# Mutations at a nanobody interface with RelE

The target is the bacterial mRNA interferase RelE.

Target sequence: MSWDVKYLPEALEDLRKQDGSQKILIRKAIQKVCKNPLPENEGGYGKLLGNKNSTNLSGFLKIKLRGAGLRIVYQLIRHNDNMLIVVIGAREDDEVYEAAQKRITKHDL

Starting nanobody, numbered sequentially along the chain: QVQLQESGGGLVQAGGSLRLSCAVSGSDITIQLMDWYRQAPGKQRELVASLAINGRTTYADSVKGRFTITRDNAKNTVYLQMNSLKPEDTAVYYCHALIAPASSRLFIDQYWGQGTQVTVSS

Predicted complex (target, then binder):
Amino acid sequence: MSWDVKYLPEALEDLRKQDGSQKILIRKAIQKVCKNPLPENEGGYGKLLGNKNSTNLSGFLKIKLRGAGLRIVYQLIRHNDNMLIVVIGAREDDEVYEAAQKRITKHDL
Amino acid sequence: QVQLQESGGGLVQAGGSLRLSCAVSGSDITIQLMDWYRQAPGKQRELVASLAINGRTTYADSVKGRFTITRDNAKNTVYLQMNSLKPEDTAVYYCHALIAPASSRLFIDQYWGQGTQVTVSS
């Protein structure tokens, strides 16, 4: 049973900025992961995030798109089986994780 | 309440054409992205074509040059023109949309249609 996928407005803008081949890869990855977005230690596809450097992302998860150099940061809303996409971005210089922290604060996530 | 309704599927000979339609119902919505997906028996659902609010399109390699996605904003309807159809295009085709409600700062939700069958005979 697949989880419902929701996007922050900023995450949709992240998706819109990608070129066509990267959009296809991102969409495919989300469609795969939403079938079981739980953390890996609960049998799902999600990689847990934690507190590192200047960010506190404990309770959030990521998907790695190694061939594209991209990360997708998301949150599970377990009570109604929602997968909330927070950021889609490049992994370099931890920009994706800094953006996630800003959006979490902005939207009181 | 948002609903997506596909139409235009059917049986067609290889080399033929079909045009699928997806009507989006609902008030006070902003459609951010409209897509067509397809799912053949025993296979995973795959993205076929995507049309963003800014007019930018994306196509799967298997359909480039043969399929065209378009939108009629006045009718909130997206179309998929499918030309030069092959038996490999046989699938259930699903309309999909990312929609923001205009009245609040709610998250952007995804919506799926029920699907329409396309069968391409050799």

All structures and binding changes come from computational evaluation of predicted interfaces, not from measurement.

## CDR3 at the target's strands

Round 1 tests F107I. Binder Phe107, in CDR3, rests against target Lys6, Leu8 and Leu84. Predicted affinity, with the starting design as reference, decreases. The model cannot place the mutant with confidence, so no new contacts can be assigned. A branched aliphatic side chain may cover this largely nonpolar patch less well than a flat ring.

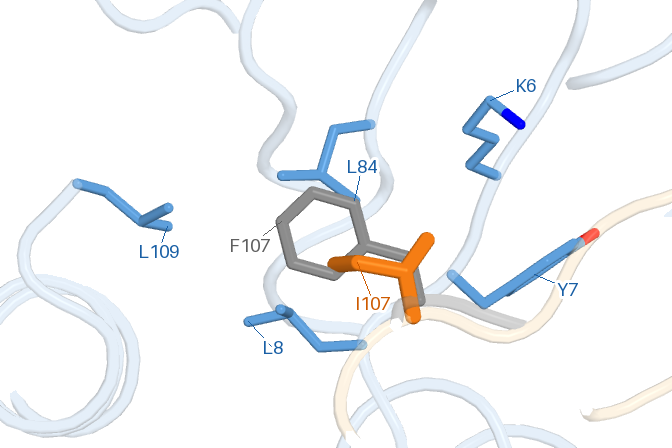
F107I beside target Lys6, Leu8 and Leu84, with the old side chain in gray, the new one in orange and target residues in blue. Here and below, any dashes link polar atoms that lie close in one sampled model; some don't hold up in repeat predictions, and the text doesn't count them.

Round 2 replaces the same ring through F107L. The predicted effect is strongly unfavorable for binding, and the binding mode is again uncertain. Leucine and isoleucine both preserve hydrophobicity, which suggests that the site also needs aromatic size or shape.

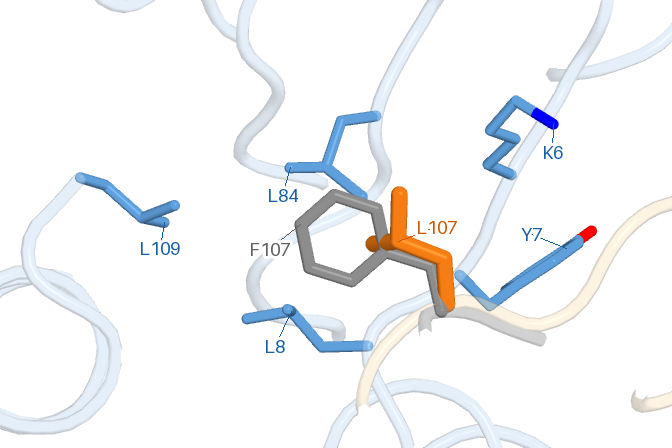
F107L beside target Lys6, Leu8 and Leu84.

Round 3 introduces D109N in CDR3, where binder Asp109 lies against target Lys6 and forms a salt bridge with it. Computed scoring places the mutant above the reference, and it becomes the new reference. Asn109 hydrogen-bonds to the lysine instead. A neutral amide appears sufficient here, although the contacts do not explain why it would outperform the ion pair.

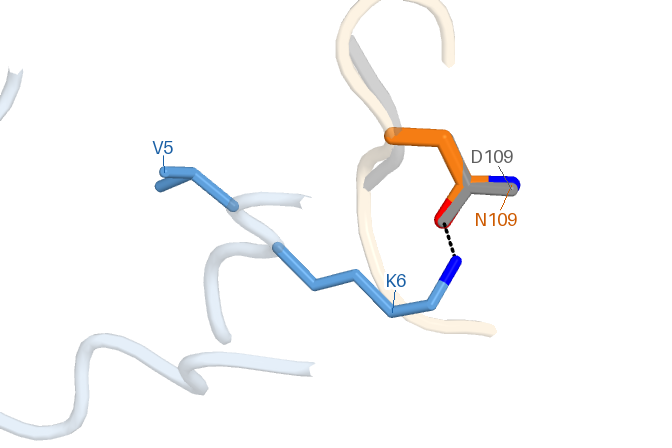
D109N with target Val5 and Lys6.

## CDR1 and CDR2 at the target's helices

Round 4 tests L33H in CDR1, where binder Leu33 only grazes target Arg27. Predicted binding worsens sharply, and no reliable placement emerges. With so little direct contact to lose, one possibility is that the polar imidazole disturbs local packing that supports the loop.

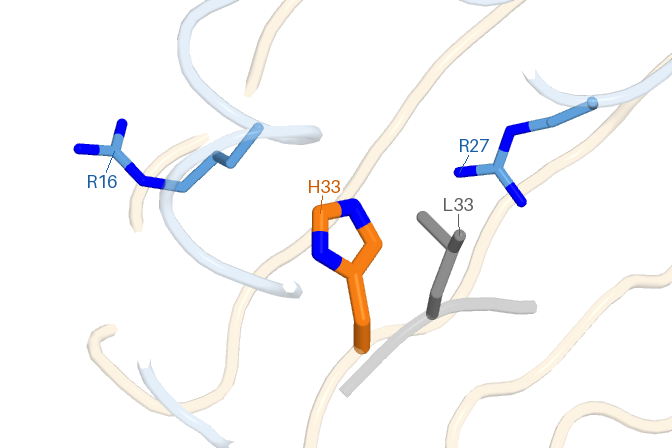
L33H near target Arg16 and Arg27.

Round 5 examines A52E in CDR2, where binder Ala52 has no lasting contact with the target. Should it be adopted, the target is expected to be held much more tightly, and the mutation is carried forward. Glu52 forms a salt bridge with target Lys23. The carboxylate probably supplies a partner for a helical lysine that otherwise faces the like charge of binder Arg56.

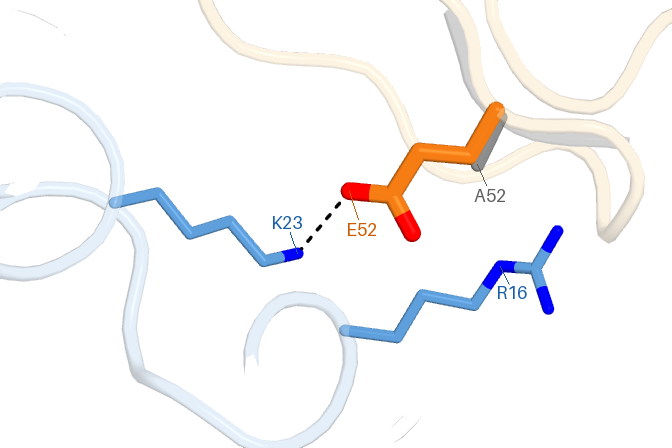
A52E near target Arg16 and Lys23.

## The surface from target Val5 to Lys23

Round 6 tests L98V in CDR3, where binder Leu98 leans on target Tyr7. Predicted affinity decreases greatly relative to the reference. Val98 touches target Tyr7 and Leu12, and binder Ser50 gains a hydrogen bond to target Arg27, but binder Ile108 loses its packing against Tyr7. The shorter side chain may loosen the hydrophobic cluster around the tyrosine, a cost that the added contacts apparently do not repay.

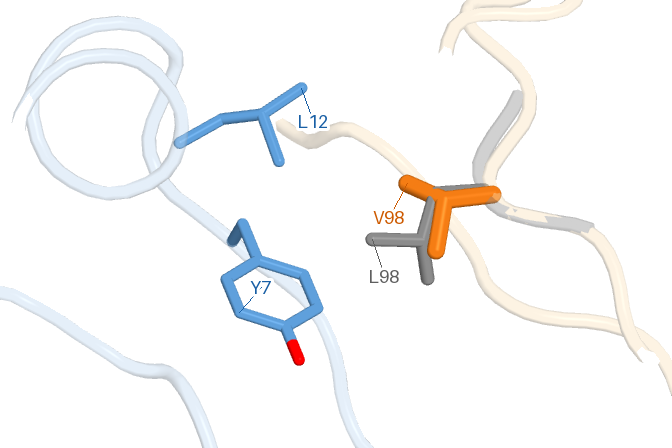
L98V with target Tyr7 and Leu12.

Round 7 combines R56Y + L106W + I108T. Binder Arg56 hydrogen-bonds to the backbone of target Arg16 and lies near Lys23, while binder Leu106 skims target Tyr7, Leu8, Pro9 and His107. Binder Ile108 shares a backbone hydrogen bond with target Tyr7 and contacts Tyr7 and Leu12. The modelled effect is unfavorable for binding.

Tyr56 now lies against target Lys23 and bonds to the Gly20 backbone, and Trp106 meets target His107. Thr108 keeps the backbone bond and the Leu12 contact but no longer packs against Tyr7, and binder Phe107 loses target Lys6. Weaker CDR3 packing is a plausible cause, but no single mutation can be blamed.

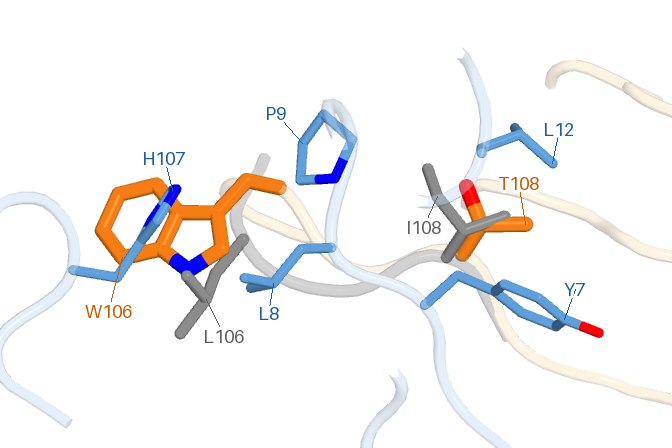
I108T + L106W with target Tyr7, Pro9, Leu12 and His107.

Round 8 tests Q32E in CDR1, where binder Gln32 touches target Leu12 and hydrogen-bonds to Arg16. Computed scoring places the mutant about level with the reference, which is retained. Glu32 keeps the Leu12 contact and engages Arg16 through a salt bridge and a backbone hydrogen bond, while binder Ile108 loses its packing against target Tyr7. Upgrading an existing polar contact may add little, or the lost packing may offset it.

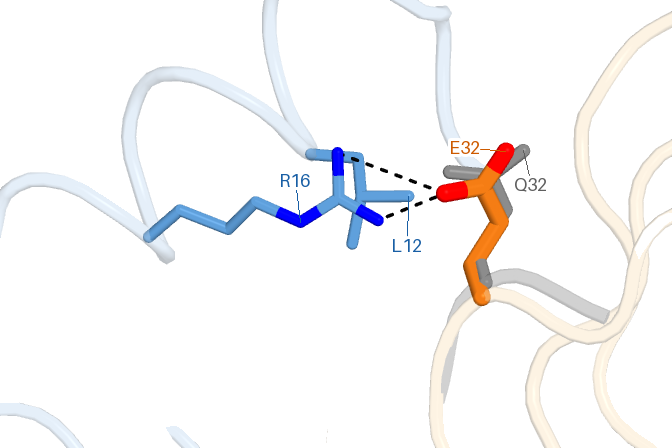
Q32E with target Leu12 and Arg16.

Round 9 introduces Q110K in CDR3. Binder Gln110 rests on target Val5, pairs with it backbone to backbone, and hydrogen-bonds to target Gln31. Predicted binding worsens sharply, and the complex cannot be modelled with confidence. Lysine lacks the amide's ability to both donate and accept hydrogen bonds, and its positive charge may be unwelcome on this basic face.

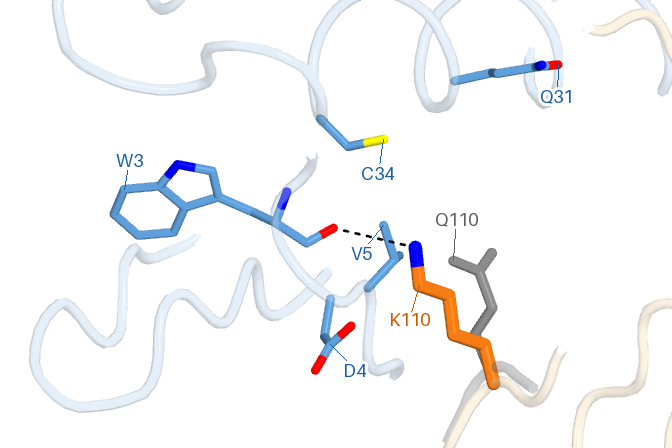
Q110K near target Asp4, Val5 and Gln31.

Round 10 combines Q32E + L33I + L106G. Binder Gln32 contacts target Leu12 and Arg16, whereas binder Leu33 only brushes target Arg27 and binder Leu106 has marginal contact with target Tyr7 to Pro9 and His107. With these mutations the target is expected to be held more tightly, and all three enter the reference.

Glu32 forms its salt bridge and backbone bond with target Arg16 and lies against both Arg16 and Leu12. Ile33 also reaches Leu12, Gly106 just grazes target Pro9, and binder Gln110 loses its backbone bond to target Val5. Fuller coverage of Leu12 may contribute. Since Q32E alone is neutral, the gain probably requires at least one of the other mutations, but their shares are unresolved.

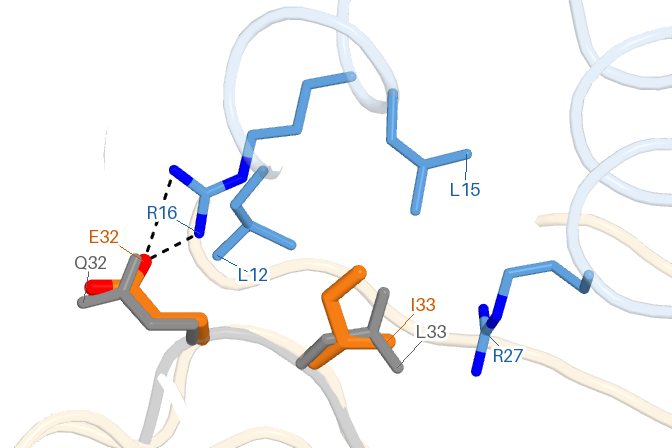
Q32E + L33I with target Leu12, Arg16 and Arg27.

Round 11 tests E32Q + I108F + N109Q. In the reference, binder Glu32 engages target Leu12 and Arg16, binder Ile108 contacts target Tyr7 and Leu12, and binder Asn109 hydrogen-bonds to target Lys6. Predicted affinity decreases greatly. Gln32 retains only Leu12, Phe108 keeps the backbone bond to Tyr7 but packs against Pro9 and Leu12, and Gln109 touches Lys6 without a hydrogen bond. These losses may add up, though the round cannot separate them.

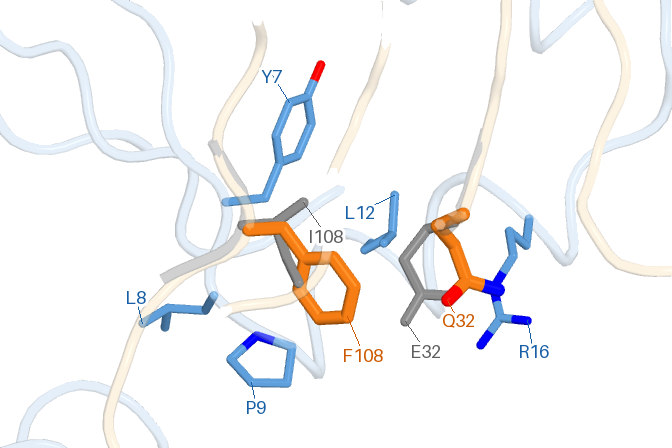
I108F + E32Q with target Tyr7, Pro9, Leu12 and Arg16.

## The patch around target Lys6

Round 12 applies the reversion N109D to the binder asparagine that hydrogen-bonds to target Lys6. The predicted effect is essentially neutral for binding, and Asn109 stays. Asp109 restores the packing and salt bridge with the lysine. The advantage of asparagine in round 3 therefore seems to depend on the surrounding sequence, and neither comparison shows a benefit from the charge.

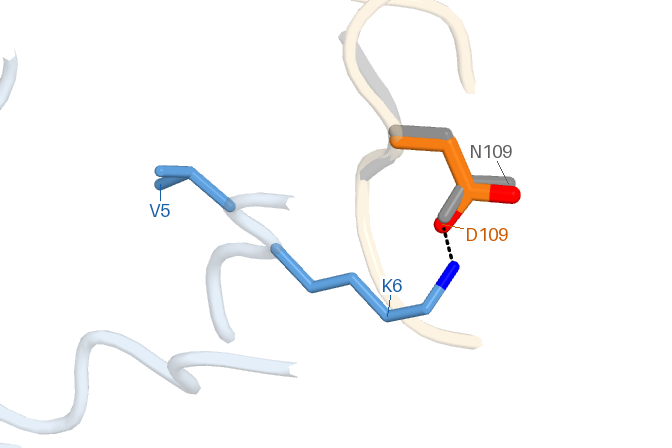
N109D with target Val5 and Lys6.

Round 13 tests F107Y at the binder ring that covers target Lys6, Leu8 and Leu84. Computed scoring places it roughly level with the reference, so Phe107 remains. Tyr107 covers the same residues, with no evident gain from its hydroxyl. Together with the isoleucine and leucine results, this points to the aromatic ring as the useful feature.

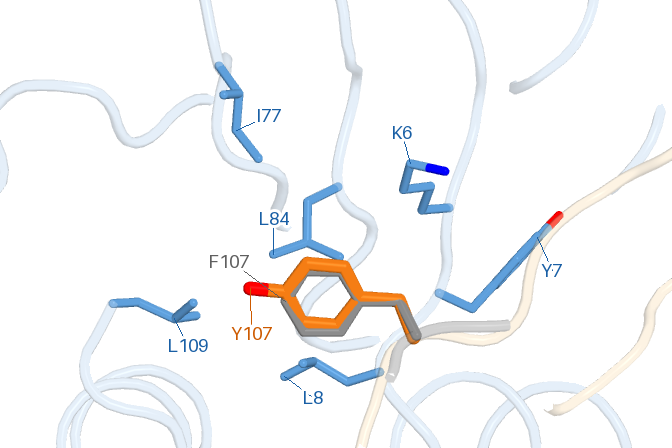
F107Y with target Lys6, Leu8 and Leu84.

## The helical face and adjoining CDR3 contacts

Round 14 combines E32Q + E52A + A102R. Binder Glu32 and Glu52 form salt bridges with target Arg16 and Lys23, respectively, while binder Ala102 in CDR3 makes no persistent contact. Predicted binding worsens. Gln32 keeps target Leu12 and a hydrogen bond to Arg16, but neither Ala52 nor Arg102 engages the target steadily. Round 5 makes the lost Lys23 bridge the likeliest cause, although the other mutations may contribute.

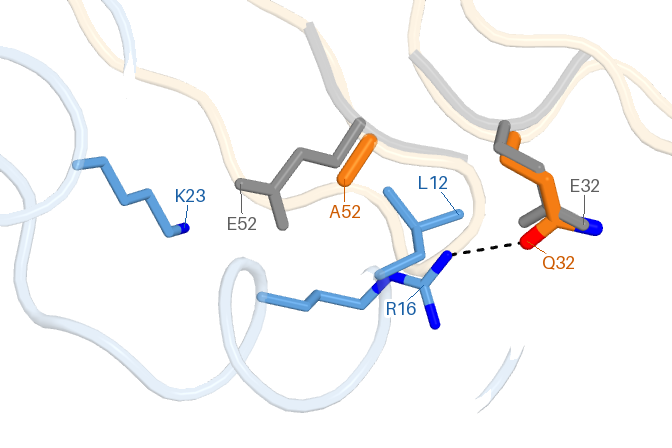
E32Q + E52A with target Leu12, Arg16 and Lys23.

Round 15 tests T58S in CDR2, where binder Thr58 sits against target Gly20 and Ile24. Should it be adopted, the target is expected to be held more weakly. Ser58 makes no consistent contact. Serine keeps the hydroxyl but lacks the methyl group, which probably provides the close fit where glycine leaves the helix surface open.

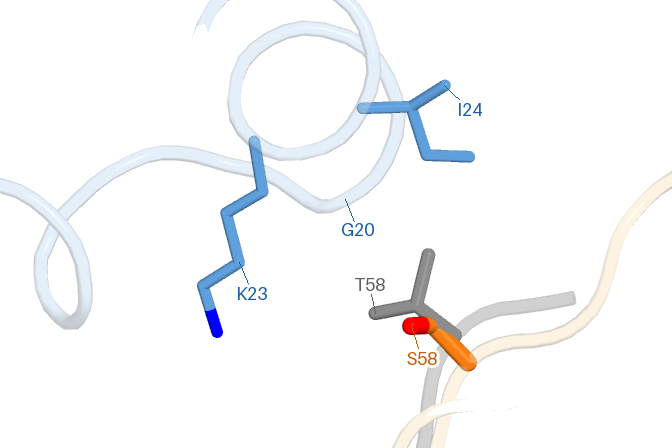
T58S near target Gly20, Lys23 and Ile24.

Round 16 combines E32Q + I53R + F107Y. Binder Glu32 contacts target Leu12 and Arg16, binder Ile53 in CDR2 only skims that arginine, and binder Phe107 covers target Lys6, Leu8 and Leu84. Predicted affinity is approximately maintained, and the reference is unchanged. Gln32 keeps only Leu12, Arg53 finds no stable partner, and Tyr107 preserves the ring's contacts. As in round 8, the Arg16 salt bridge appears to matter little, though compensation among the mutations is possible.

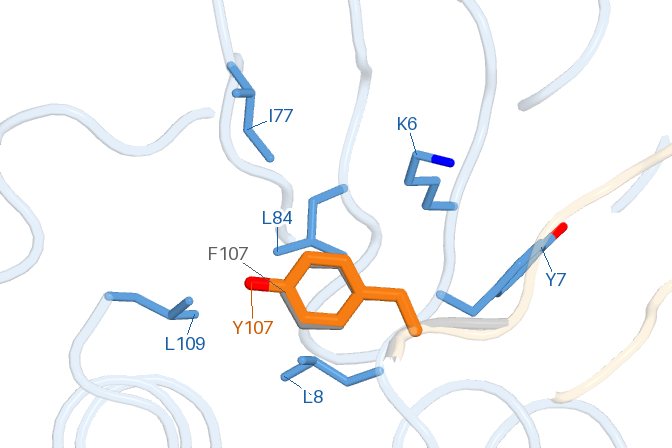
F107Y with target Lys6, Tyr7, Leu8 and Leu84.

Round 17 tests I108F alone. Binder Ile108 lies against target Tyr7 and Leu12 and shares a backbone hydrogen bond with the tyrosine. The modelled effect is unfavorable for binding. Phe108 keeps that bond and Leu12 but trades Tyr7 packing for Pro9, and binder Glu32 no longer packs against target Arg16. The ring probably fits this space less well than isoleucine, which may also account for part of the decline in round 11.

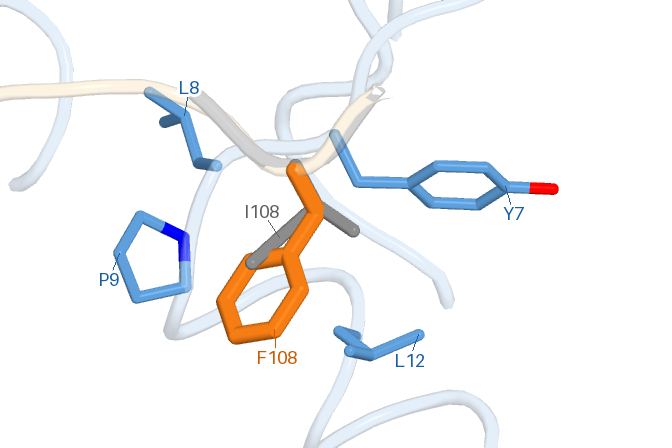
I108F with target Tyr7, Pro9 and Leu12.

## What the predictions favor on RelE

The best design is the reference from round 10, carrying Q32E + L33I + A52E + L106G + D109N. Its predicted binding is far better than that of the start, and its interface is modelled with confidence.

Final sequence: QVQLQESGGGLVQAGGSLRLSCAVSGSDITIEIMDWYRQAPGKQRELVASLEINGRTTYADSVKGRFTITRDNAKNTVYLQMNSLKPEDTAVYYCHALIAPASSRGFINQYWGQGTQVTVSS

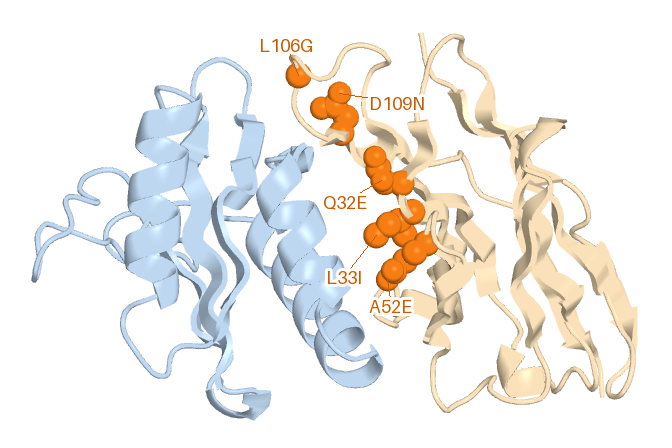
The final complex, with the target in pale blue, the binder in pale orange and side chains that differ from the start as orange spheres.

Along the target's strands, the predictions favor specific side-chain shapes in CDR3. Binder position 107 needs an aromatic ring, phenylalanine or tyrosine, over target Lys6, Leu8 and Leu84. Binder Leu98 and Ile108 suit target Tyr7, with Ile108 adding a backbone hydrogen bond. Position 109 accepts asparagine or aspartate opposite target Lys6, and binder Gln110 suits target Val5 and Gln31.

On the helices, the clearest modelled gain comes from glutamate at binder position 52, paired with target Lys23. Binder Thr58 fits against target Gly20 and Ile24. Binder Glu32 and Ile33 cover target Leu12, but they are favored only as a set with Gly106, and the bridge to target Arg16 has no demonstrated value alone. Binder Asp35 pairs with target Arg27 and framework Gln44 hydrogen-bonds to target Lys35, though neither position is tested.

The predictions argue against aliphatic replacements at binder position 107, shortening Leu98 or Thr58, phenylalanine at 108, histidine at 33 and lysine at 110. Overall, they favor preserving the close nonpolar fit while offering an acidic partner to target Lys23.